Student: The target is a reactive intermediate/imine deaminase from Actinomycetota.

Target sequence: MSVSTVLTPSVPRPVGPYSSAVRAGDWLILSGQLGRIPDSGQLVDGGSAAQTRQILANIVAILGDCAASLADVAKTTIFVTDIGSLEEVNATYAEVFGEFRPARSMVEVAALPGGAAVEIEVWAHLG

Starting minibinder sequence: SMSEEEKLRALQEFKARLLAAETQEEARAILLEMAELFGVPISDGVLTEVIRHVFKIMKRVGPLFEPYSMFNIAKGFVRKASKEERARAQ

Folding the sequences together gives this model.
Amino acid sequence: MSVSTVLTPSVPRPVGPYSSAVRAGDWLILSGQLGRIPDSGQLVDGGSAAQTRQILANIVAILGDCAASLADVAKTTIFVTDIGSLEEVNATYAEVFGEFRPARSMVEVAALPGGAAVEIEVWAHLG
Amino acid sequence: SMSEEEKLRALQEFKARLLAAETQEEARAILLEMAELFGVPISDGVLTEVIRHVFKIMKRVGPLFEPYSMFNIAKGFVRKASKEERARAQ
């Protein structure tokens, strides 16, 4: 079986035992992304809206690093610490995804790393 | 052939121009020029498909991208659209 890490210079290096993206056959699987500024790794100010925008920019940049695009995204999973932010997160998500409609889950969790308000995980299919 | 410094400067300029573009037709001309400079083959049909996505993404999150990221994002769309065009031609 062949699972390989993919170089993703457009986002901060992982601060733990994981890769930002891996390739498994035709699947490109991204780690859950937080609203971290690429250069500093610091979480953006501005709550769930600002974090969602930065997350989506980071995801789009990672896809570009992997020679992929939003057109290849099959599944997204959105983790929030406050389901009351749903409308705000959803509005930013819709702006970036435009006409693309991957399968999606959204759930409320007790906490996210670094006190983040939002995390988004993406699976893309390159076939 | 361009040095890495020349490539970065060109991409910084293309990013600024794409962010400033007010219409898809302005953005189309910029993408075509960029594709020619970097040797990325692109048909008219592929360019038409790709510009819709690139223009929207640049307007929504473009300021957050580094110049090479902008280039790679555009190439990802070109790759997907070109594959689909070839499949339809068969």

Tutor: Every structure and outcome here is a prediction, and none comes from measurement.

Student: The first candidate is p.Arg60Ala. In helix 3, binder Arg60 lies against target Glu95 and Val96 and makes a backbone hydrogen bond to target Arg53. I'm worried the mutation might wreck binding. Should I be?

Tutor: No, it is predicted to enhance binding greatly. Alanine keeps all those contacts, so the long, charged side chain seems unnecessary, and may be costly to fit near target Arg53. This candidate becomes the parent, the design that mutations are added to and compared with.

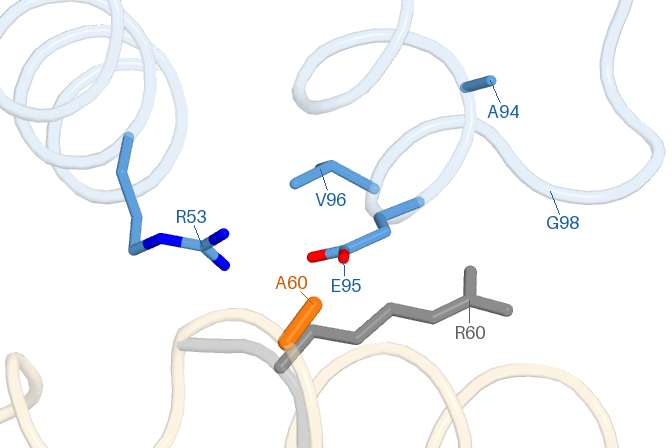
Binder p.Arg60Ala near target Arg53, Glu95 and Val96, with the old side chain gray, the new one orange and target residues blue. Here and below, any dashes link polar atoms that lie close in one sampled model; some don't hold up in repeat predictions, and the text doesn't count them.

Student: In helix 4, binder Ile73 touches target Val60 and Ala61. Explain briefly how p.Ile73Met changes binding.

Tutor: It boosts predicted binding. Methionine keeps only target Val60. Elsewhere, binder Phe77 gains target Ala71, while binder Arg79 loses a salt bridge to target Asp72. A flexible, unbranched side chain may let the helix settle more comfortably. The mutation joins the parent.

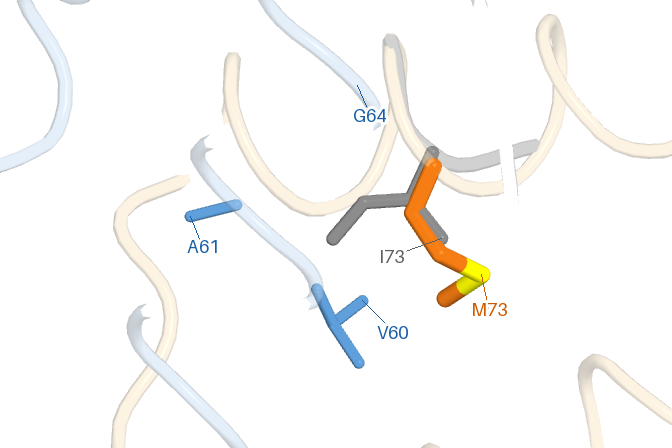
Binder p.Ile73Met with target Val60, Ala61 and Gly64.

Student: Binder Leu64, in helix 3, rests on target Arg53, Gln54 and Ala57. Tighter or looser binding after p.Leu64Ile?

Tutor: Looser, in the prediction. Isoleucine reaches the same residues, so the contacts alone don't explain it. Branching next to the backbone may suit this helical position less well.

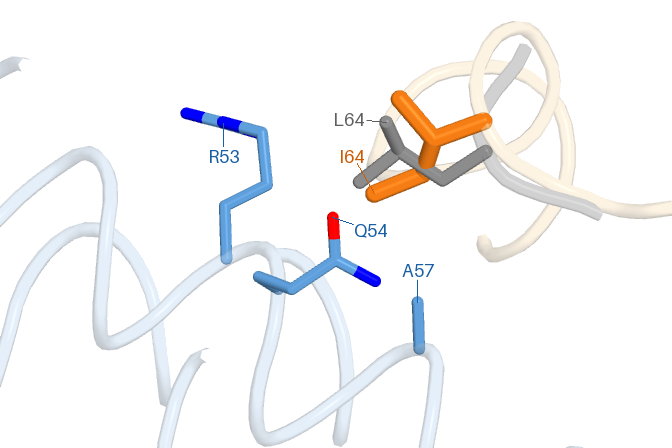
Binder p.Leu64Ile with target Arg53, Gln54 and Ala57.

Student: I'm deciding whether to order p.Ile57Val. Binder Ile57, in helix 3, contacts target Leu70. Does this candidate bind better or worse than the parent?

Tutor: Neither; it is expected to be about the same. The shorter valine only grazes target Val60, Leu70 and Val96, but binder Phe77 picks up target Leu70, perhaps compensating. The parent keeps isoleucine.

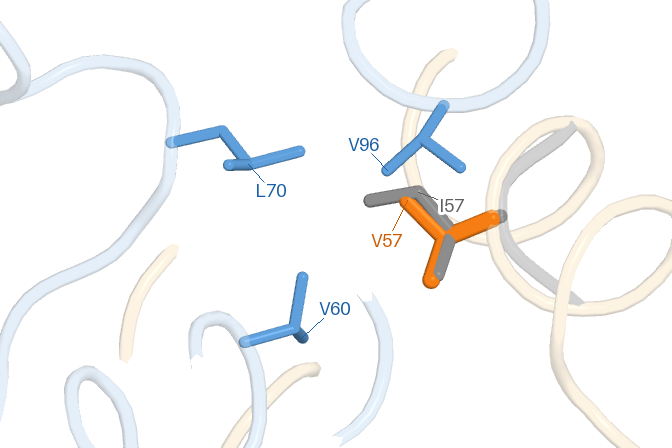
Binder p.Ile57Val with target Val60, Leu70 and Val96.

Student: Binder Phe65, in the loop between helices 3 and 4, covers target Ala57 and Val60. Characterise the effect of p.Phe65Val.

Tutor: Neutral: modelled binding is essentially unaltered. Valine holds target Ala57 and loses Val60, while binder Ser69 gains target Ala61. The aromatic ring appears dispensable, though the mutation isn't carried forward.

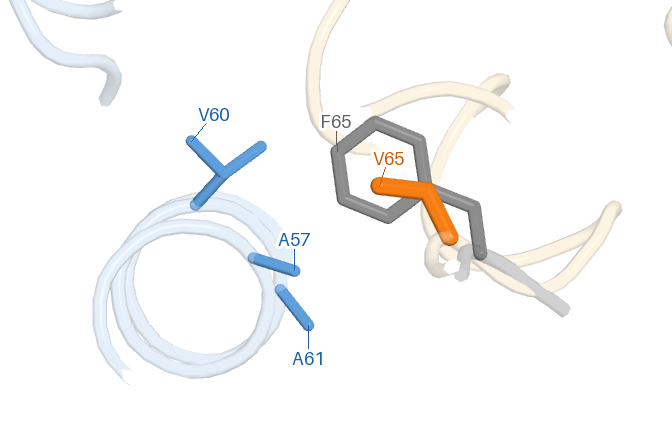
Binder p.Phe65Val with target Ala57, Val60 and Ala61.

Student: Binder Arg52, in helix 3, forms a salt bridge with target Glu99. Should I worry that p.Arg52Asn might ruin binding?

Tutor: No, it seems to leave predicted binding alone. The short, neutral asparagine hardly reaches target Glu99, which suggests the salt bridge adds little. Arginine stays in the parent.

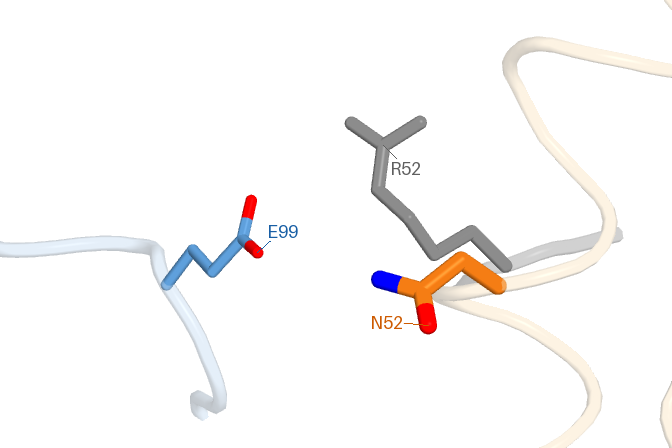
Binder p.Arg52Asn with target Glu99.

Student: Binder Asn72, in helix 4, sits against target Gly64. How does p.Asn72Ser change binding?

Tutor: It erodes computed binding. Serine still meets target Gly64. Because glycine has no side chain, a partner can approach its backbone closely, and the smaller serine may fill that space less well.

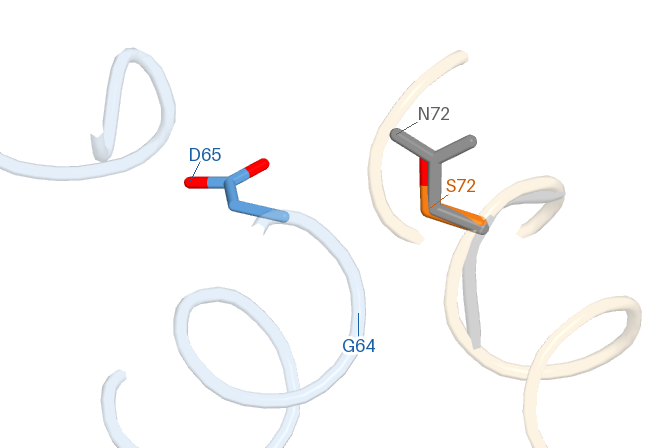
Binder p.Asn72Ser with target Gly64 and Asp65.

Student: And p.Asn72Asp, replacing the same asparagine over target Gly64: tighter or looser?

Tutor: Looser, as modelled. Aspartate has nearly the same shape and keeps the contact, but it puts a negative charge near target Asp65. Repulsion is a likely contributor.

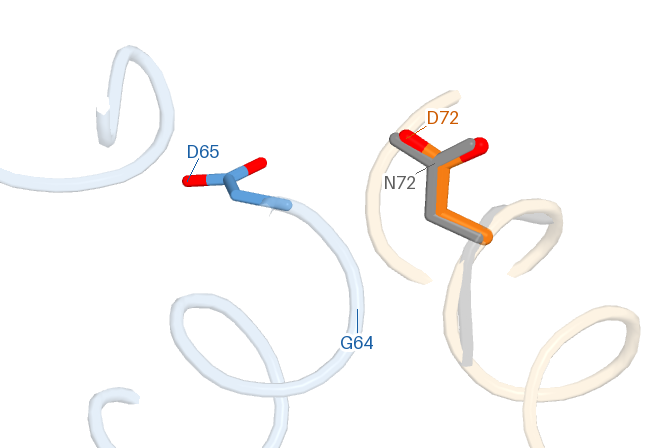
Binder p.Asn72Asp with target Gly64 and Asp65.

Student: I'm considering ordering p.Arg52Glu, which reverses the charge of the binder arginine paired with target Glu99. Better or worse than the parent?

Tutor: Neither; predicted binding is about the same, even with two negative charges now close together. Along with the asparagine result, this suggests a tolerant position, perhaps because water screens the charges. The parent is unchanged.

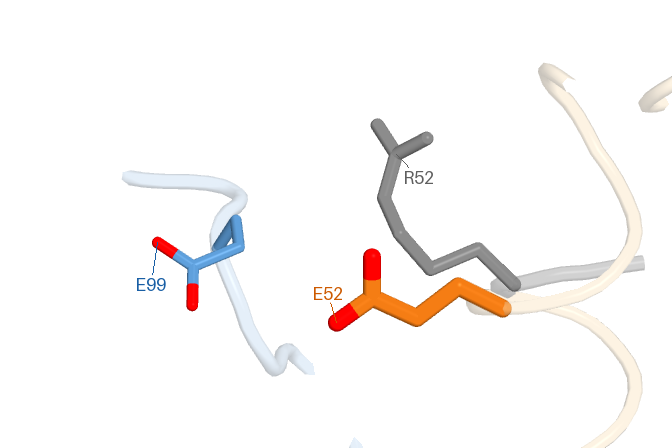
Binder p.Arg52Glu with target Glu99.

Student: Back at binder Asn72 and its contact with target Gly64, how would you characterise p.Asn72Leu?

Tutor: Unfavourable: binding is predicted to suffer. Leucine also touches target Gly64, so no lost contact accounts for it. With smaller, charged and hydrophobic replacements all falling short, the site may need asparagine's combination of size and neutral polarity.

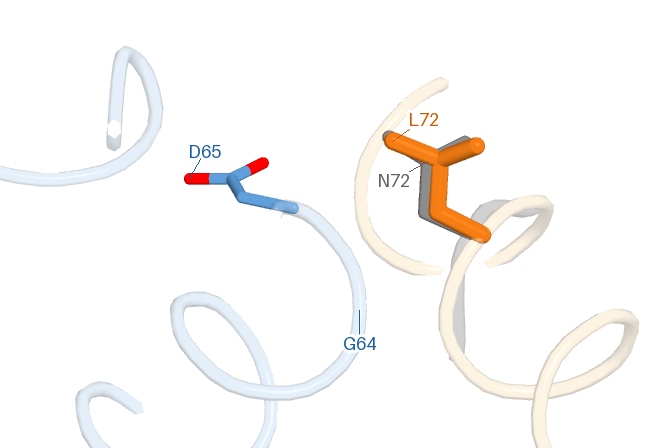
Binder p.Asn72Leu with target Gly64 and Asp65.

Student: Next is p.Leu64Ala, at the binder leucine spanning target Arg53, Gln54 and Ala57. Should I be worried about binding?

Tutor: Yes, it is predicted to worsen sharply. Alanine loses target Arg53 and only brushes Gln54 and Ala57. Binder Ser69 gains target Ala61, and binder Arg79 forms a salt bridge with target Asp72, but these don't make up the difference. Leucine's bulk probably anchors the binder on this target helix.

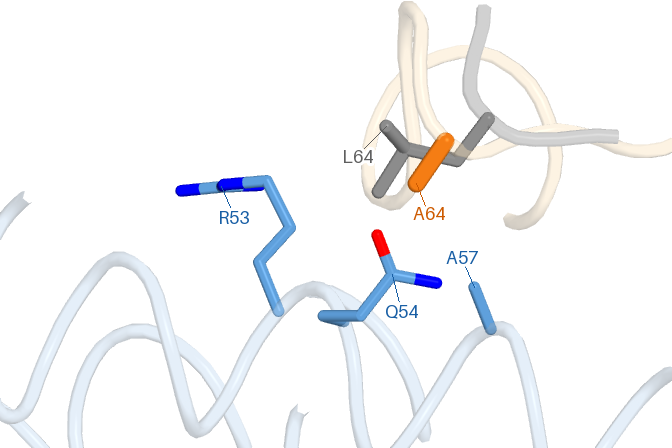
Binder p.Leu64Ala with target Arg53, Gln54 and Ala57.

Student: Binder Phe77, in helix 4, lies against target Ser69, Ala71 and Phe100. Briefly, what does p.Phe77Leu do to binding?

Tutor: It leaves computed binding much as it is. Leucine retains target Ser69 and Phe100 but not Ala71, while the binder's own Ser69 gains target Ala61. A smaller hydrophobic side chain seems sufficient, although the parent keeps phenylalanine.

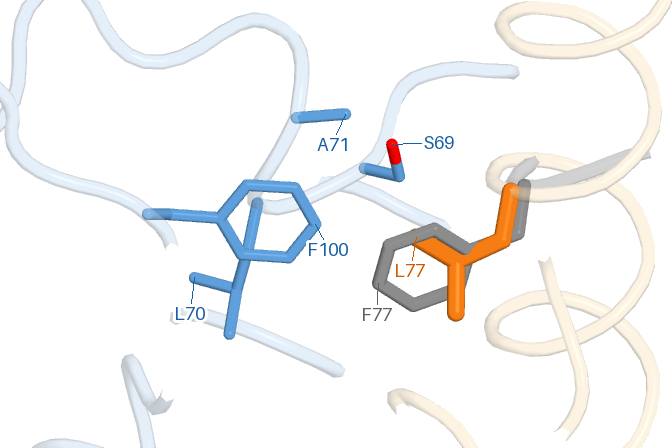
Binder p.Phe77Leu with target Ser69, Leu70, Ala71 and Phe100.

Student: Binder Lys80, in helix 4, touches target Ala71 and makes a salt bridge with target Asp72. Tighter or looser after p.Lys80Leu?

Tutor: Looser, by prediction. Leucine scarcely reaches either partner. Binder Glu66 is also no longer near the like-charged target Asp39, but any relief there is apparently outweighed by losing lysine's reach and charge.

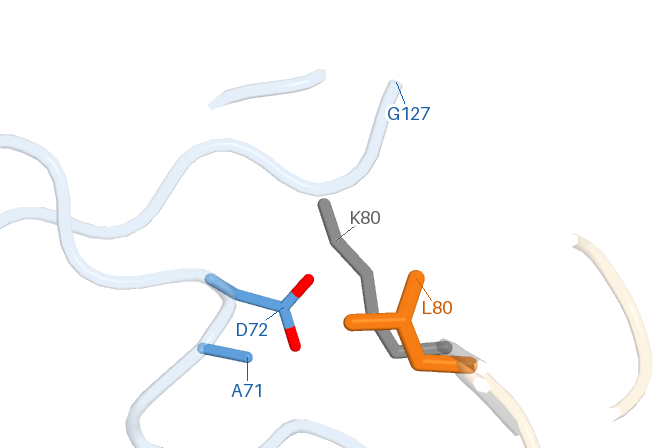
Binder p.Lys80Leu with target Ala71, Asp72 and Gly127.

Student: Binder His53, in helix 3, leans on target Phe100. If I order p.His53Ile, should I expect better or worse binding than the parent's?

Tutor: Worse; predicted binding drops. Isoleucine still meets target Phe100, while target Leu70 trades its contact with binder Ile57 for one with binder Phe77. The flat histidine ring may fit its aromatic partner better and preserve the neighbouring packing.

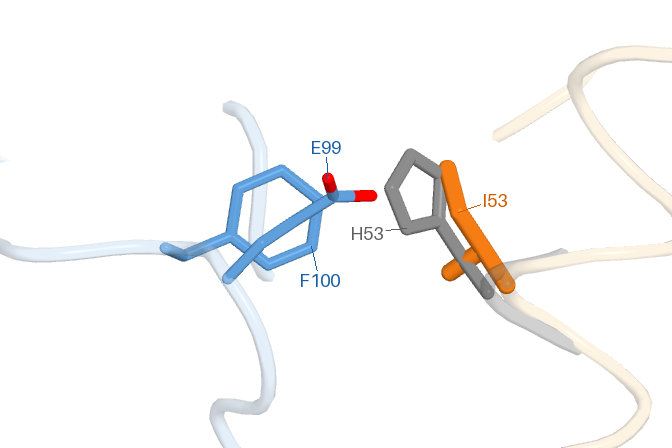
Binder p.His53Ile with target Glu99 and Phe100.

Student: Binder Ala60 contacts target Glu95 and Val96, with a backbone hydrogen bond to target Arg53. Characterise the effect of p.Ala60Trp.

Tutor: Unfavourable: modelled binding suffers. Tryptophan keeps the backbone bond and adds a hydrogen bond to target Glu95, yet loses target Val96. Since arginine and tryptophan both trail alanine, a small side chain probably matters more here than an extra polar contact.

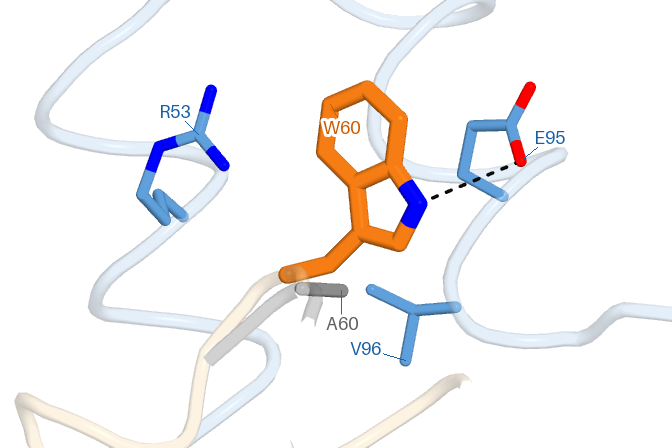
Binder p.Ala60Trp with target Arg53, Glu95 and Val96.

Student: What about p.Lys80Met, at the binder lysine that meets target Ala71 and pairs with Asp72? Is there cause to worry?

Tutor: Yes, binding is predicted to worsen. Methionine only skims target Ser69 and Asp72, and binder Phe77 loses target Ala71. It is long and flexible like lysine but uncharged, so this result and the leucine one both point to the salt bridge as important.

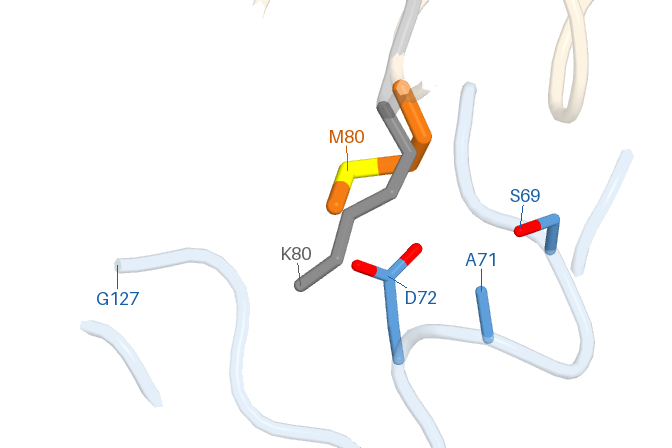
Binder p.Lys80Met with target Ser69, Ala71, Asp72 and Gly127.

Student: Returning to binder Phe65, the loop residue over target Ala57 and Val60, explain how p.Phe65Leu changes binding.

Tutor: It boosts predicted binding. Leucine keeps both contacts, while binder Ile57 gains target Val60 and binder Ser69 gains target Ala61. It may be compact enough to let its neighbours close in, yet long enough to hold the contact that valine loses. The parent takes this mutation.

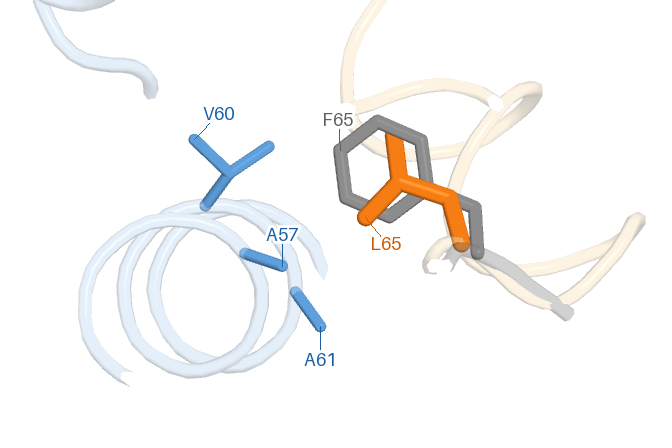
Binder p.Phe65Leu with target Ala57, Val60 and Ala61.

Student: Binder Ser69, in helix 4, hydrogen-bonds to target Ser10 and now touches target Ala61. Tighter or looser after p.Ser69Trp?

Tutor: Looser, the prediction says. Tryptophan keeps both interactions and adds packing against target Ser10 and Pro38, but binder Ile57 loses target Val60. The large ring may gain its local contacts at the expense of the wider fit. Serine stays.

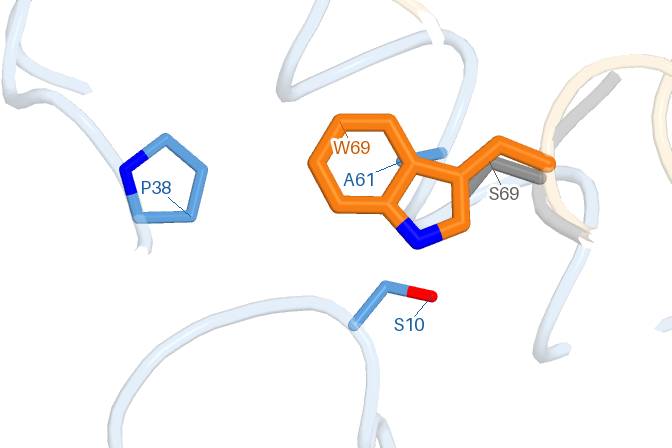
Binder p.Ser69Trp with target Ser10, Pro38 and Ala61.

Student: Which candidate comes out best overall?

Tutor: The one combining p.Arg60Ala, p.Ile73Met and p.Phe65Leu. It is predicted to bind far better than the starting design, and its interface is modelled with confidence.

Its sequence is: SMSEEEKLRALQEFKARLLAAETQEEARAILLEMAELFGVPISDGVLTEVIRHVFKIMKAVGPLLEPYSMFNMAKGFVRKASKEERARAQ

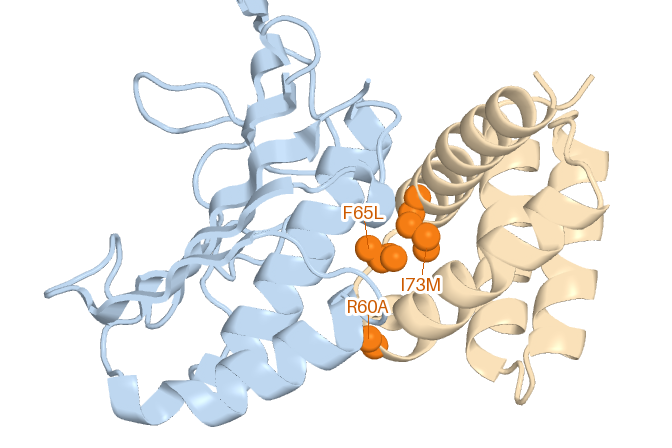
The whole final complex, with the target pale blue, the binder pale orange and the side chains that differ from the start as orange spheres.

Student: So what does this target want from a binder?

Tutor: The predictions favour closely fitted hydrophobic side chains along the target helix bearing Arg53, Gln54, Ala57 and Val60. Binder Leu64 appears central, since isoleucine there is worse and alanine far worse. Around it, the preferred binder residues are a small alanine at 60, leucine at 65 and a flexible methionine at 73.

They also favour keeping binder His53 against target Phe100, neutral binder Asn72 over target Gly64, small binder Ser69 beside target Ser10, and positive binder Lys80 paired with target Asp72. There is more freedom at binder position 52, where charge seems to matter little, and at 57 and 77, which tolerate somewhat smaller hydrophobic residues.

On the binder, the predictions argue against bulk at 60 or 69, a shortened or beta-branched side chain at 64, isoleucine at 53, serine, aspartate or leucine at 72, and an uncharged hydrophobic residue at 80.